The site on this HMA domain-containing protein from Actinomycetota asks a binder to cover a chemically mixed surface. One helix places glycines and serines, which offer little side chain to grip, beside a histidine and an arginine. The neighboring strands mix nonpolar side chains with charges of both signs. All structures and binding effects described here are computed predictions, not measurements.

Target sequence: MSTTTYQVQGMTCGHCVGSVSREVGRLEGVTRVEIELVPDGVSTVTVTSAAPLETTQVALAVAEVGYELTGALS

The starting design, a helical minibinder of 72 residues: SPSPFQIYISLLDDYWDVAKIANPADLKRVYDAIGDMSLEVGKAPDSEMEEVVMRHRAAADVLVAEVKRNNQ

Each variant is made from, and compared with, the baseline, meaning the best design so far. Target residues are always labeled as such; all others belong to the binder.

## Variant 1: D13K

D13, on helix 1, forms a salt bridge with target R22. Given D13K, the model expects weaker binding. It cannot place the variant with confidence, but a likely cause is that lysine puts a positive charge where the arginine had a negative partner. The starting design remains the baseline.

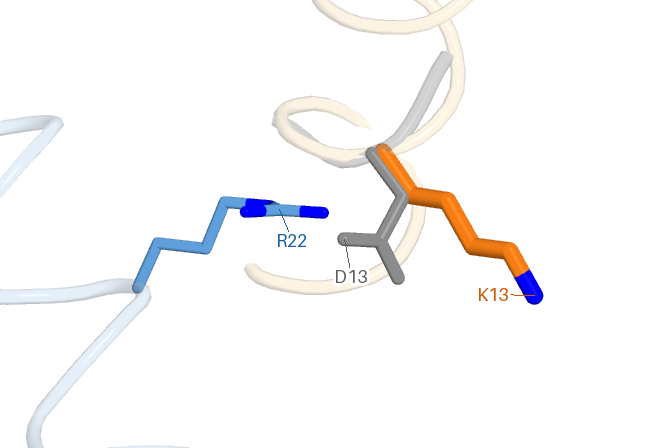
D13K laid onto the baseline pose, with the old side chain in gray, the new one in orange and target R22 in blue. Here and below, any dashes link polar atoms that lie close in one sampled model; the description keeps to bonds found in a majority of the models.

## Variant 2: K43V and M49D

K43, on helix 2, has no consistent contact with the target, and M49, on helix 3, only grazes target R32. With K43V and M49D, predicted binding is looser than the baseline's. No reliable pose emerges, and the sparse original contacts do not explain the loss. Neither substitution is kept.

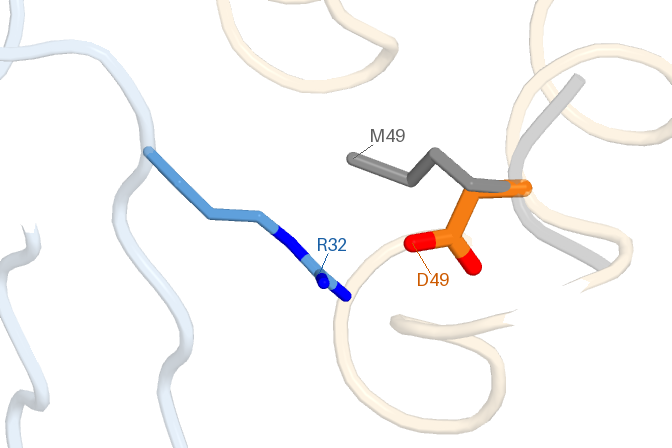
M49D overlaid on the baseline pose beside target R32.

## Variant 3: L12F and S38L

L12, on helix 1, lies against target G18 and R22, while S38, on helix 2, meets target V17. The L12F and S38L pair seems to hurt predicted binding and is dropped. The bound arrangement is uncertain. Both side chains grow, so either might crowd a spot that is already filled.

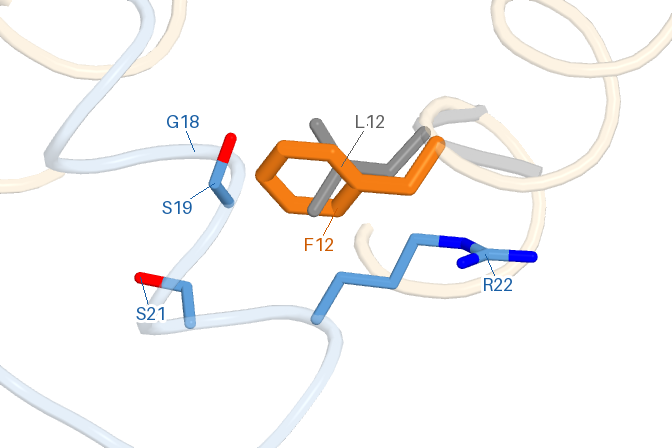
L12F laid onto the baseline pose, with target G18, S19, S21 and R22.

## Variant 4: D13P

D13P replaces the aspartate paired with target R22 by proline. The computed verdict is a loss, so D13 stays. There is no trustworthy pose to inspect, but proline cannot form the salt bridge and, lacking a backbone NH, may also disturb helix 1.

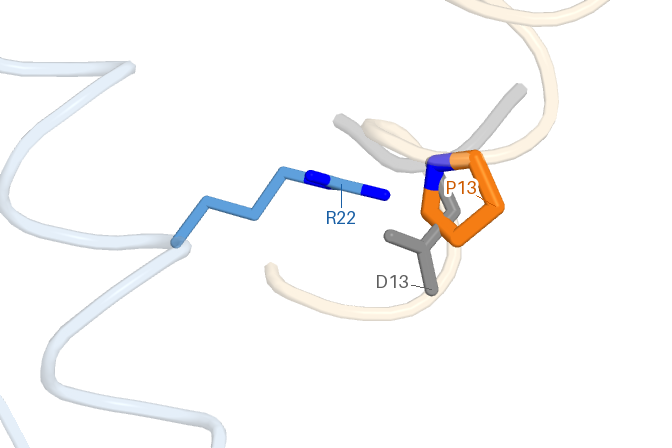
D13P overlaid on the baseline pose next to target R22.

## Variant 5: M49L

M49L changes only the helix 3 methionine that brushes target R32. After this substitution, the binder is predicted to bind far more tightly, and the variant becomes the baseline.

L49 now rests against target R32. Elsewhere, W16 gains contact with target G18, V41 makes a backbone hydrogen bond to target R32, and the backbones of G42 and target I35 form a hydrogen bond. Leucine is branched and less flexible than methionine, and it may settle against the arginine's aliphatic stem in a way that seats the end of helix 2 closer to the target strand.

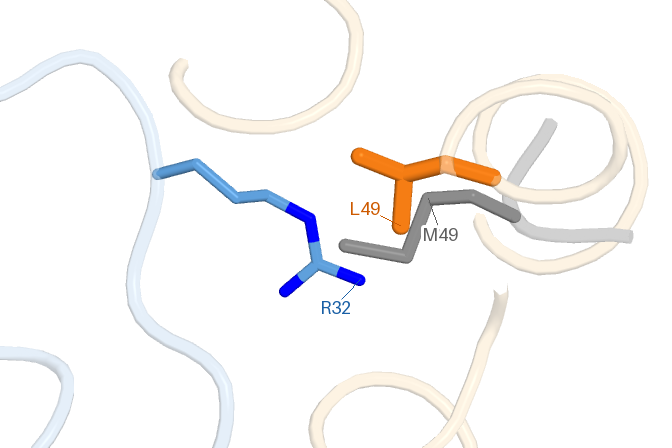
M49L shown with target R32.

## Variant 6: D46N and L49W

On helix 3, D46 forms a salt bridge with target R32 and sits near the like charge of target E34, while L49 leans on the same arginine. If D46N and L49W are made together, predicted binding drops sharply, so the baseline stands. The model finds no convincing placement. Loss of the charge pair, the bulk of tryptophan, or both could be responsible.

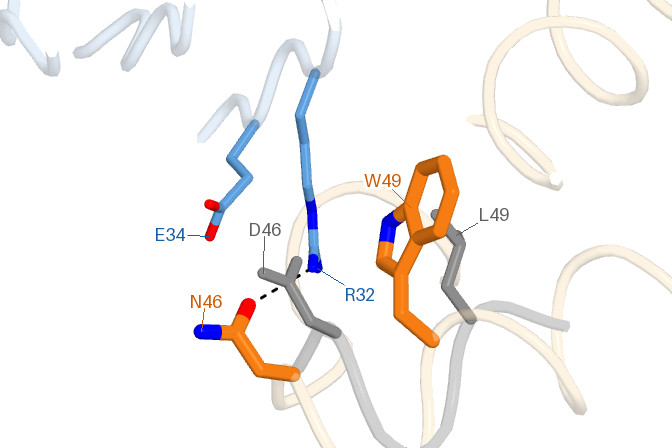
D46N and L49W shown with target R32 and E34.

## Variant 7: I9Q and I34Q

I9, on helix 1, lightly touches target S21 and R22, and I34, on helix 2, sits against target H15. Given I9Q and I34Q, the model expects much weaker binding, and neither is carried forward. The new contacts are uncertain. Polar amides may serve poorly where isoleucines provided nonpolar packing, whether against the target or within the binder.

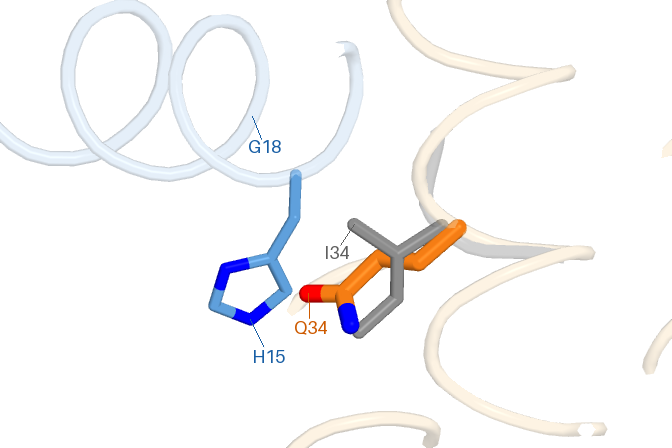
I34Q laid onto the baseline pose near target H15 and G18.

## Variant 8: D13E and Y31N

D13E lengthens the acid paired with target R22, and Y31N removes a helix 2 ring that lies against target H15. The variant is predicted to bind far more loosely than the baseline and is set aside. No dependable pose is available. Glutamate keeps the charge but may misplace it, and asparagine offers the histidine less surface; the two effects cannot be separated.

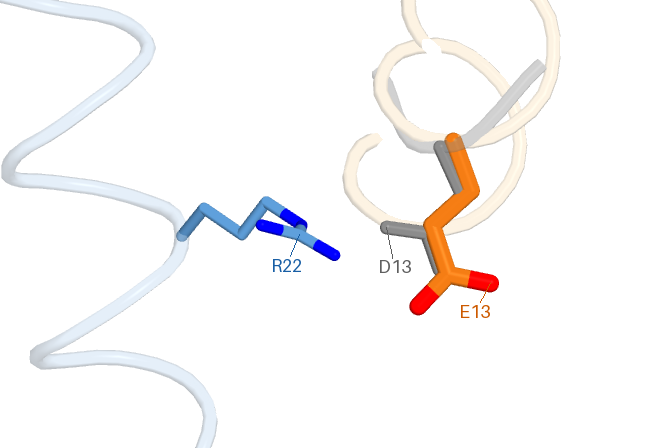
D13E overlaid on the baseline pose beside target R22.

## Variant 9: L39S and K43L

On helix 2, L39 contacts target G14 and L37, while K43 just reaches target I35. Combining L39S with K43L appears to hurt badly in the model, leaving the baseline unchanged.

S39 holds no steady contact, and L43 only skims target I35, as lysine did. W16 also loses target G18, and the backbone hydrogen bond between G42 and target I35 disappears. The contacts suggest that losing the leucine at 39 loosens the wider interface, though neither substitution is tested alone.

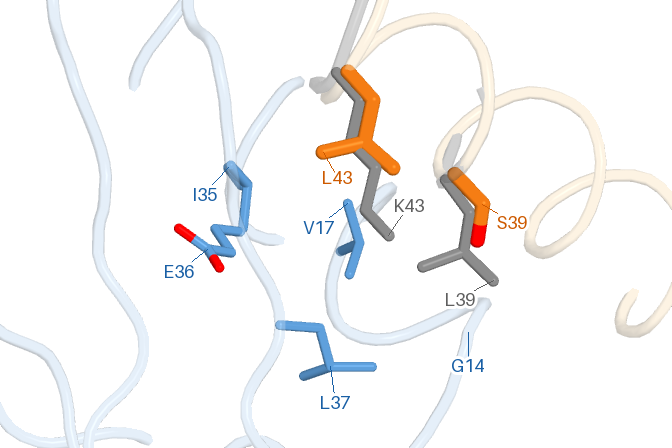
L39S and K43L shown with target G14, V17, I35, E36 and L37.

## Variant 10: I9L and W16F

On helix 1, I9 makes only glancing contact with target S21 and R22, whereas W16 covers target H15, G18, S19 and R22. The prediction for I9L with W16F is a gain, and both enter the baseline.

L9 now lies against target G25. F16 keeps target G18, S19 and R22 but gives up target H15. Leucine's different branching may suit the open surface over a glycine, and the smaller ring may fit the target helix more easily. Either could account for the gain.

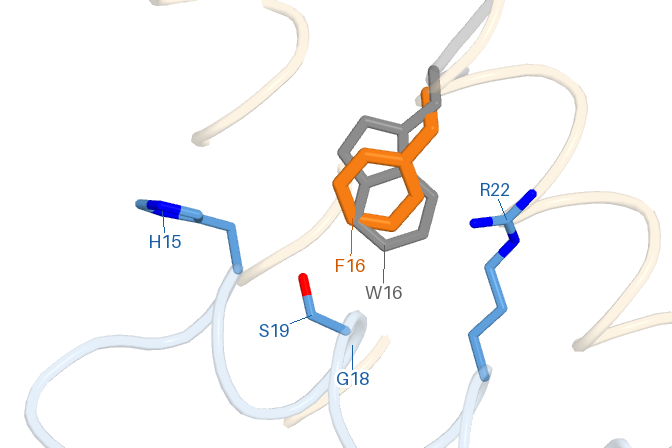
W16F shown with target H15, G18, S19 and R22.

## Variant 11: Y31D

Y31D puts a small acid in place of the tyrosine resting on target H15. After this substitution, the binder is expected to bind about as before, and the baseline keeps its tyrosine. D31 still touches target H15 and adds a hydrogen bond to it, while F16 also reaches that histidine. These additions may roughly repay the loss of the ring.

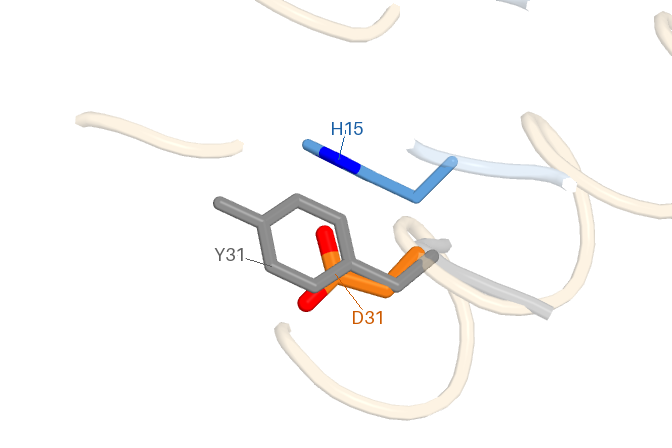
Y31D shown with target H15.

## Variant 12: S10T and D46E

S10, on helix 1, has no regular target partner, while D46 pairs with target R32 close to target E34. If S10T and D46E are made, predicted binding stays about level, and neither is adopted. T10 likewise finds no partner. E46 keeps the salt bridge and avoids the close approach to target E34, which suggests that this repulsion costs little.

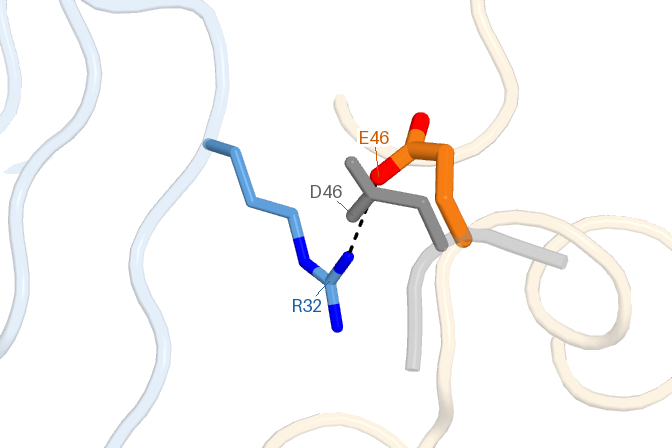
D46E shown with target R32.

## Variant 13: L9D

L9 covers target G25. Given L9D, the model expects greatly diminished binding, so leucine stays. The variant cannot be placed reliably. Aspartate would probably have to shed water to lie against the glycine, with no countercharge there to compensate.

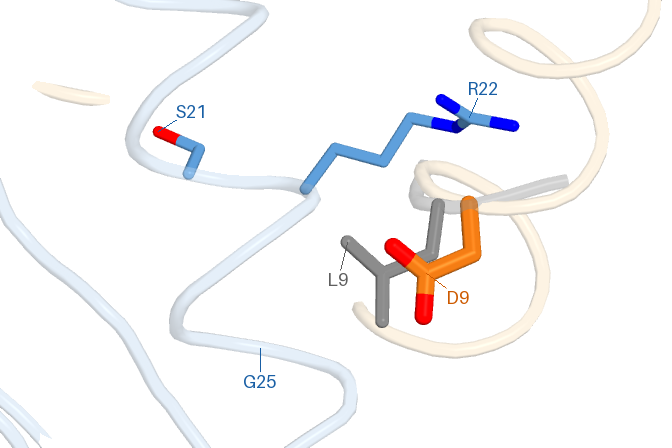
L9D laid onto the baseline pose, with target S21, R22 and G25.

## Variant 14: A44D

A44, in the loop between helices 2 and 3, hydrogen bonds through its backbone to target R32. With A44D, computed binding is on par with the baseline, which is retained. D44 makes no lasting target contact. The backbone bond therefore seems dispensable, and an acid placed near an arginine does not necessarily pair with it.

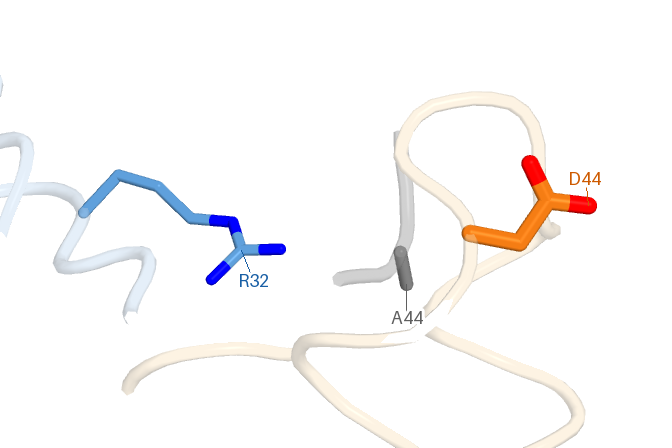
A44D shown with target R32.

## Variant 15: Y31D and G42M

On helix 2, Y31 lies against target H15, and G42 scarcely reaches target E34 and I35. Pairing Y31D with G42M seems to help predicted binding, and both are carried forward.

M42 packs against target V17, E34 and I35, spanning helix and strand. D31 again touches and hydrogen bonds to target H15, which F16 also contacts. In exchange, L39 loses target L37, and V41 and A44 lose their backbone hydrogen bonds to target R32. Because Y31D alone makes little difference on the same baseline, the gain probably comes from methionine filling space that glycine left open, though the two may cooperate.

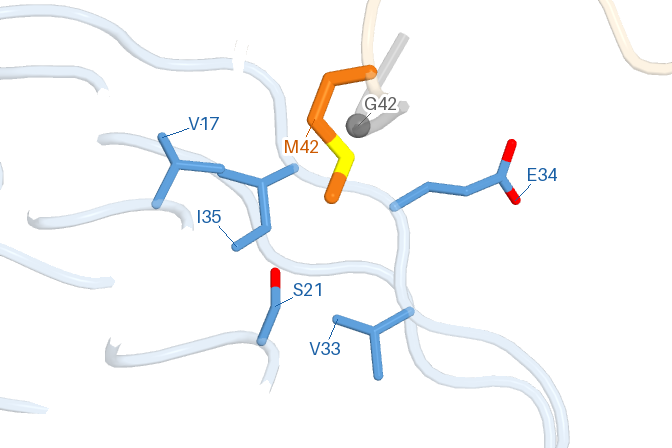
G42M shown with target V17, S21, V33, E34 and I35.

## Variant 16: F5E and D13F

F5, on helix 1, nestles among target G25, T31, R32 and V33, and D13 pairs with target R22. The computed result for F5E with D13F is a large loss, and both are discarded. No pose is credible enough to show new contacts. One substitution puts charge in a packing position and the other removes a salt bridge, so either could be costly.

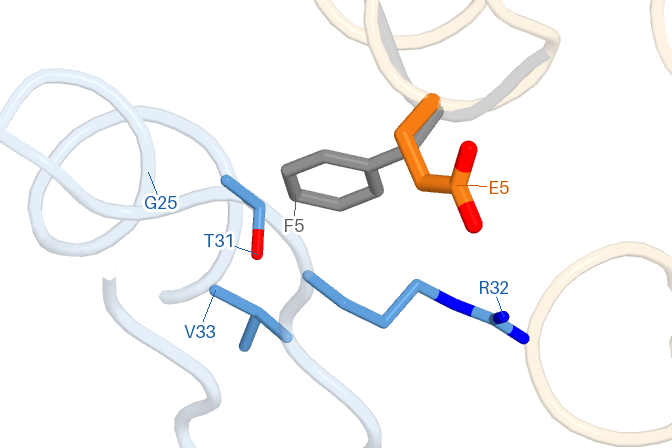
F5E overlaid on the baseline pose, with target G25, T31, R32 and V33.

## Variant 17: D13N

D13N swaps the acid facing target R22 for a neutral amide of nearly the same shape. After this substitution, the binder is predicted to bind much more loosely, and the baseline holds.

N13 still hydrogen bonds to target R22, but the salt bridge is gone. D46 also no longer lies close to target E34, which evidently does not compensate. With size nearly unchanged, the negative charge is probably what matters at position 13, consistent with the losses for lysine and proline.

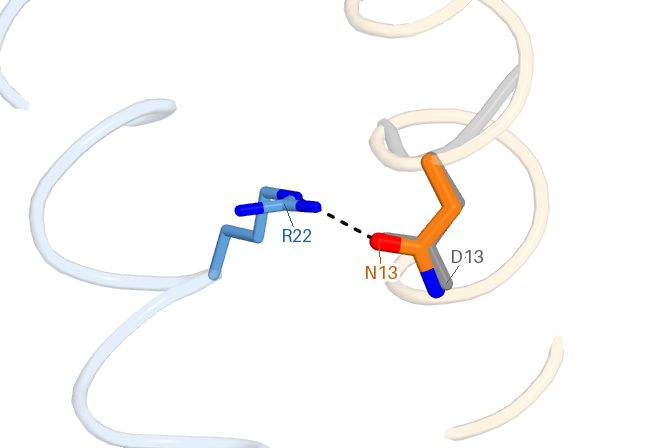
D13N shown with target R22.

## The final design and what the target favors

The best design is variant 15, which differs from the start by I9L, W16F, Y31D, G42M and M49L. It is predicted to bind far better than the start, and its interface is modeled with confidence.

Final sequence: SPSPFQIYLSLLDDYFDVAKIANPADLKRVDDAIGDMSLEVMKAPDSELEEVVMRHRAAADVLVAEVKRNNQ

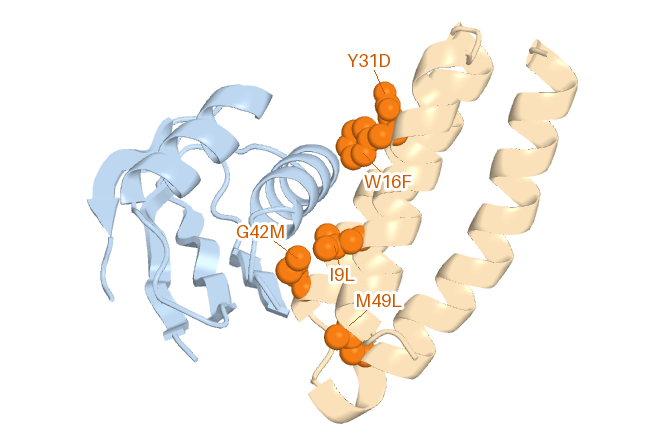
The whole final complex, with the target in pale blue, the binder in pale orange and the side chains that differ from the start as orange spheres.

Along the target helix, the predictions favor nonpolar cover around a well-placed acid. Position 13 is best served by aspartate facing target R22; glutamate is tried only alongside another substitution, and that pair fares much worse. L9 covers target G25, L12 and F16 lie over target G18 and R22, and the F5 ring reaches across to the target strand.

On helix 2, the predictions favor methionine at 42, between target V17 and I35, and keeping I34 against target H15, a small S38 against target V17 and L39 against target G14. Position 31 accepts tyrosine or aspartate. On helix 3, they favor leucine over methionine at 49, although L49 is not among the final design's main contacts, and either acid at 46 can pair with target R32.

The clearest things to avoid are removing or reversing the charge at 13 and placing an acid at 9. Paired substitutions also argue, less directly, against polar replacements at 5, 34 and 39, added bulk at 12 and 38, and aspartate or tryptophan at 49. Overall, the predictions favor snug nonpolar side chains over the target's shallow surface, with an acid kept opposite each of the site's two arginines.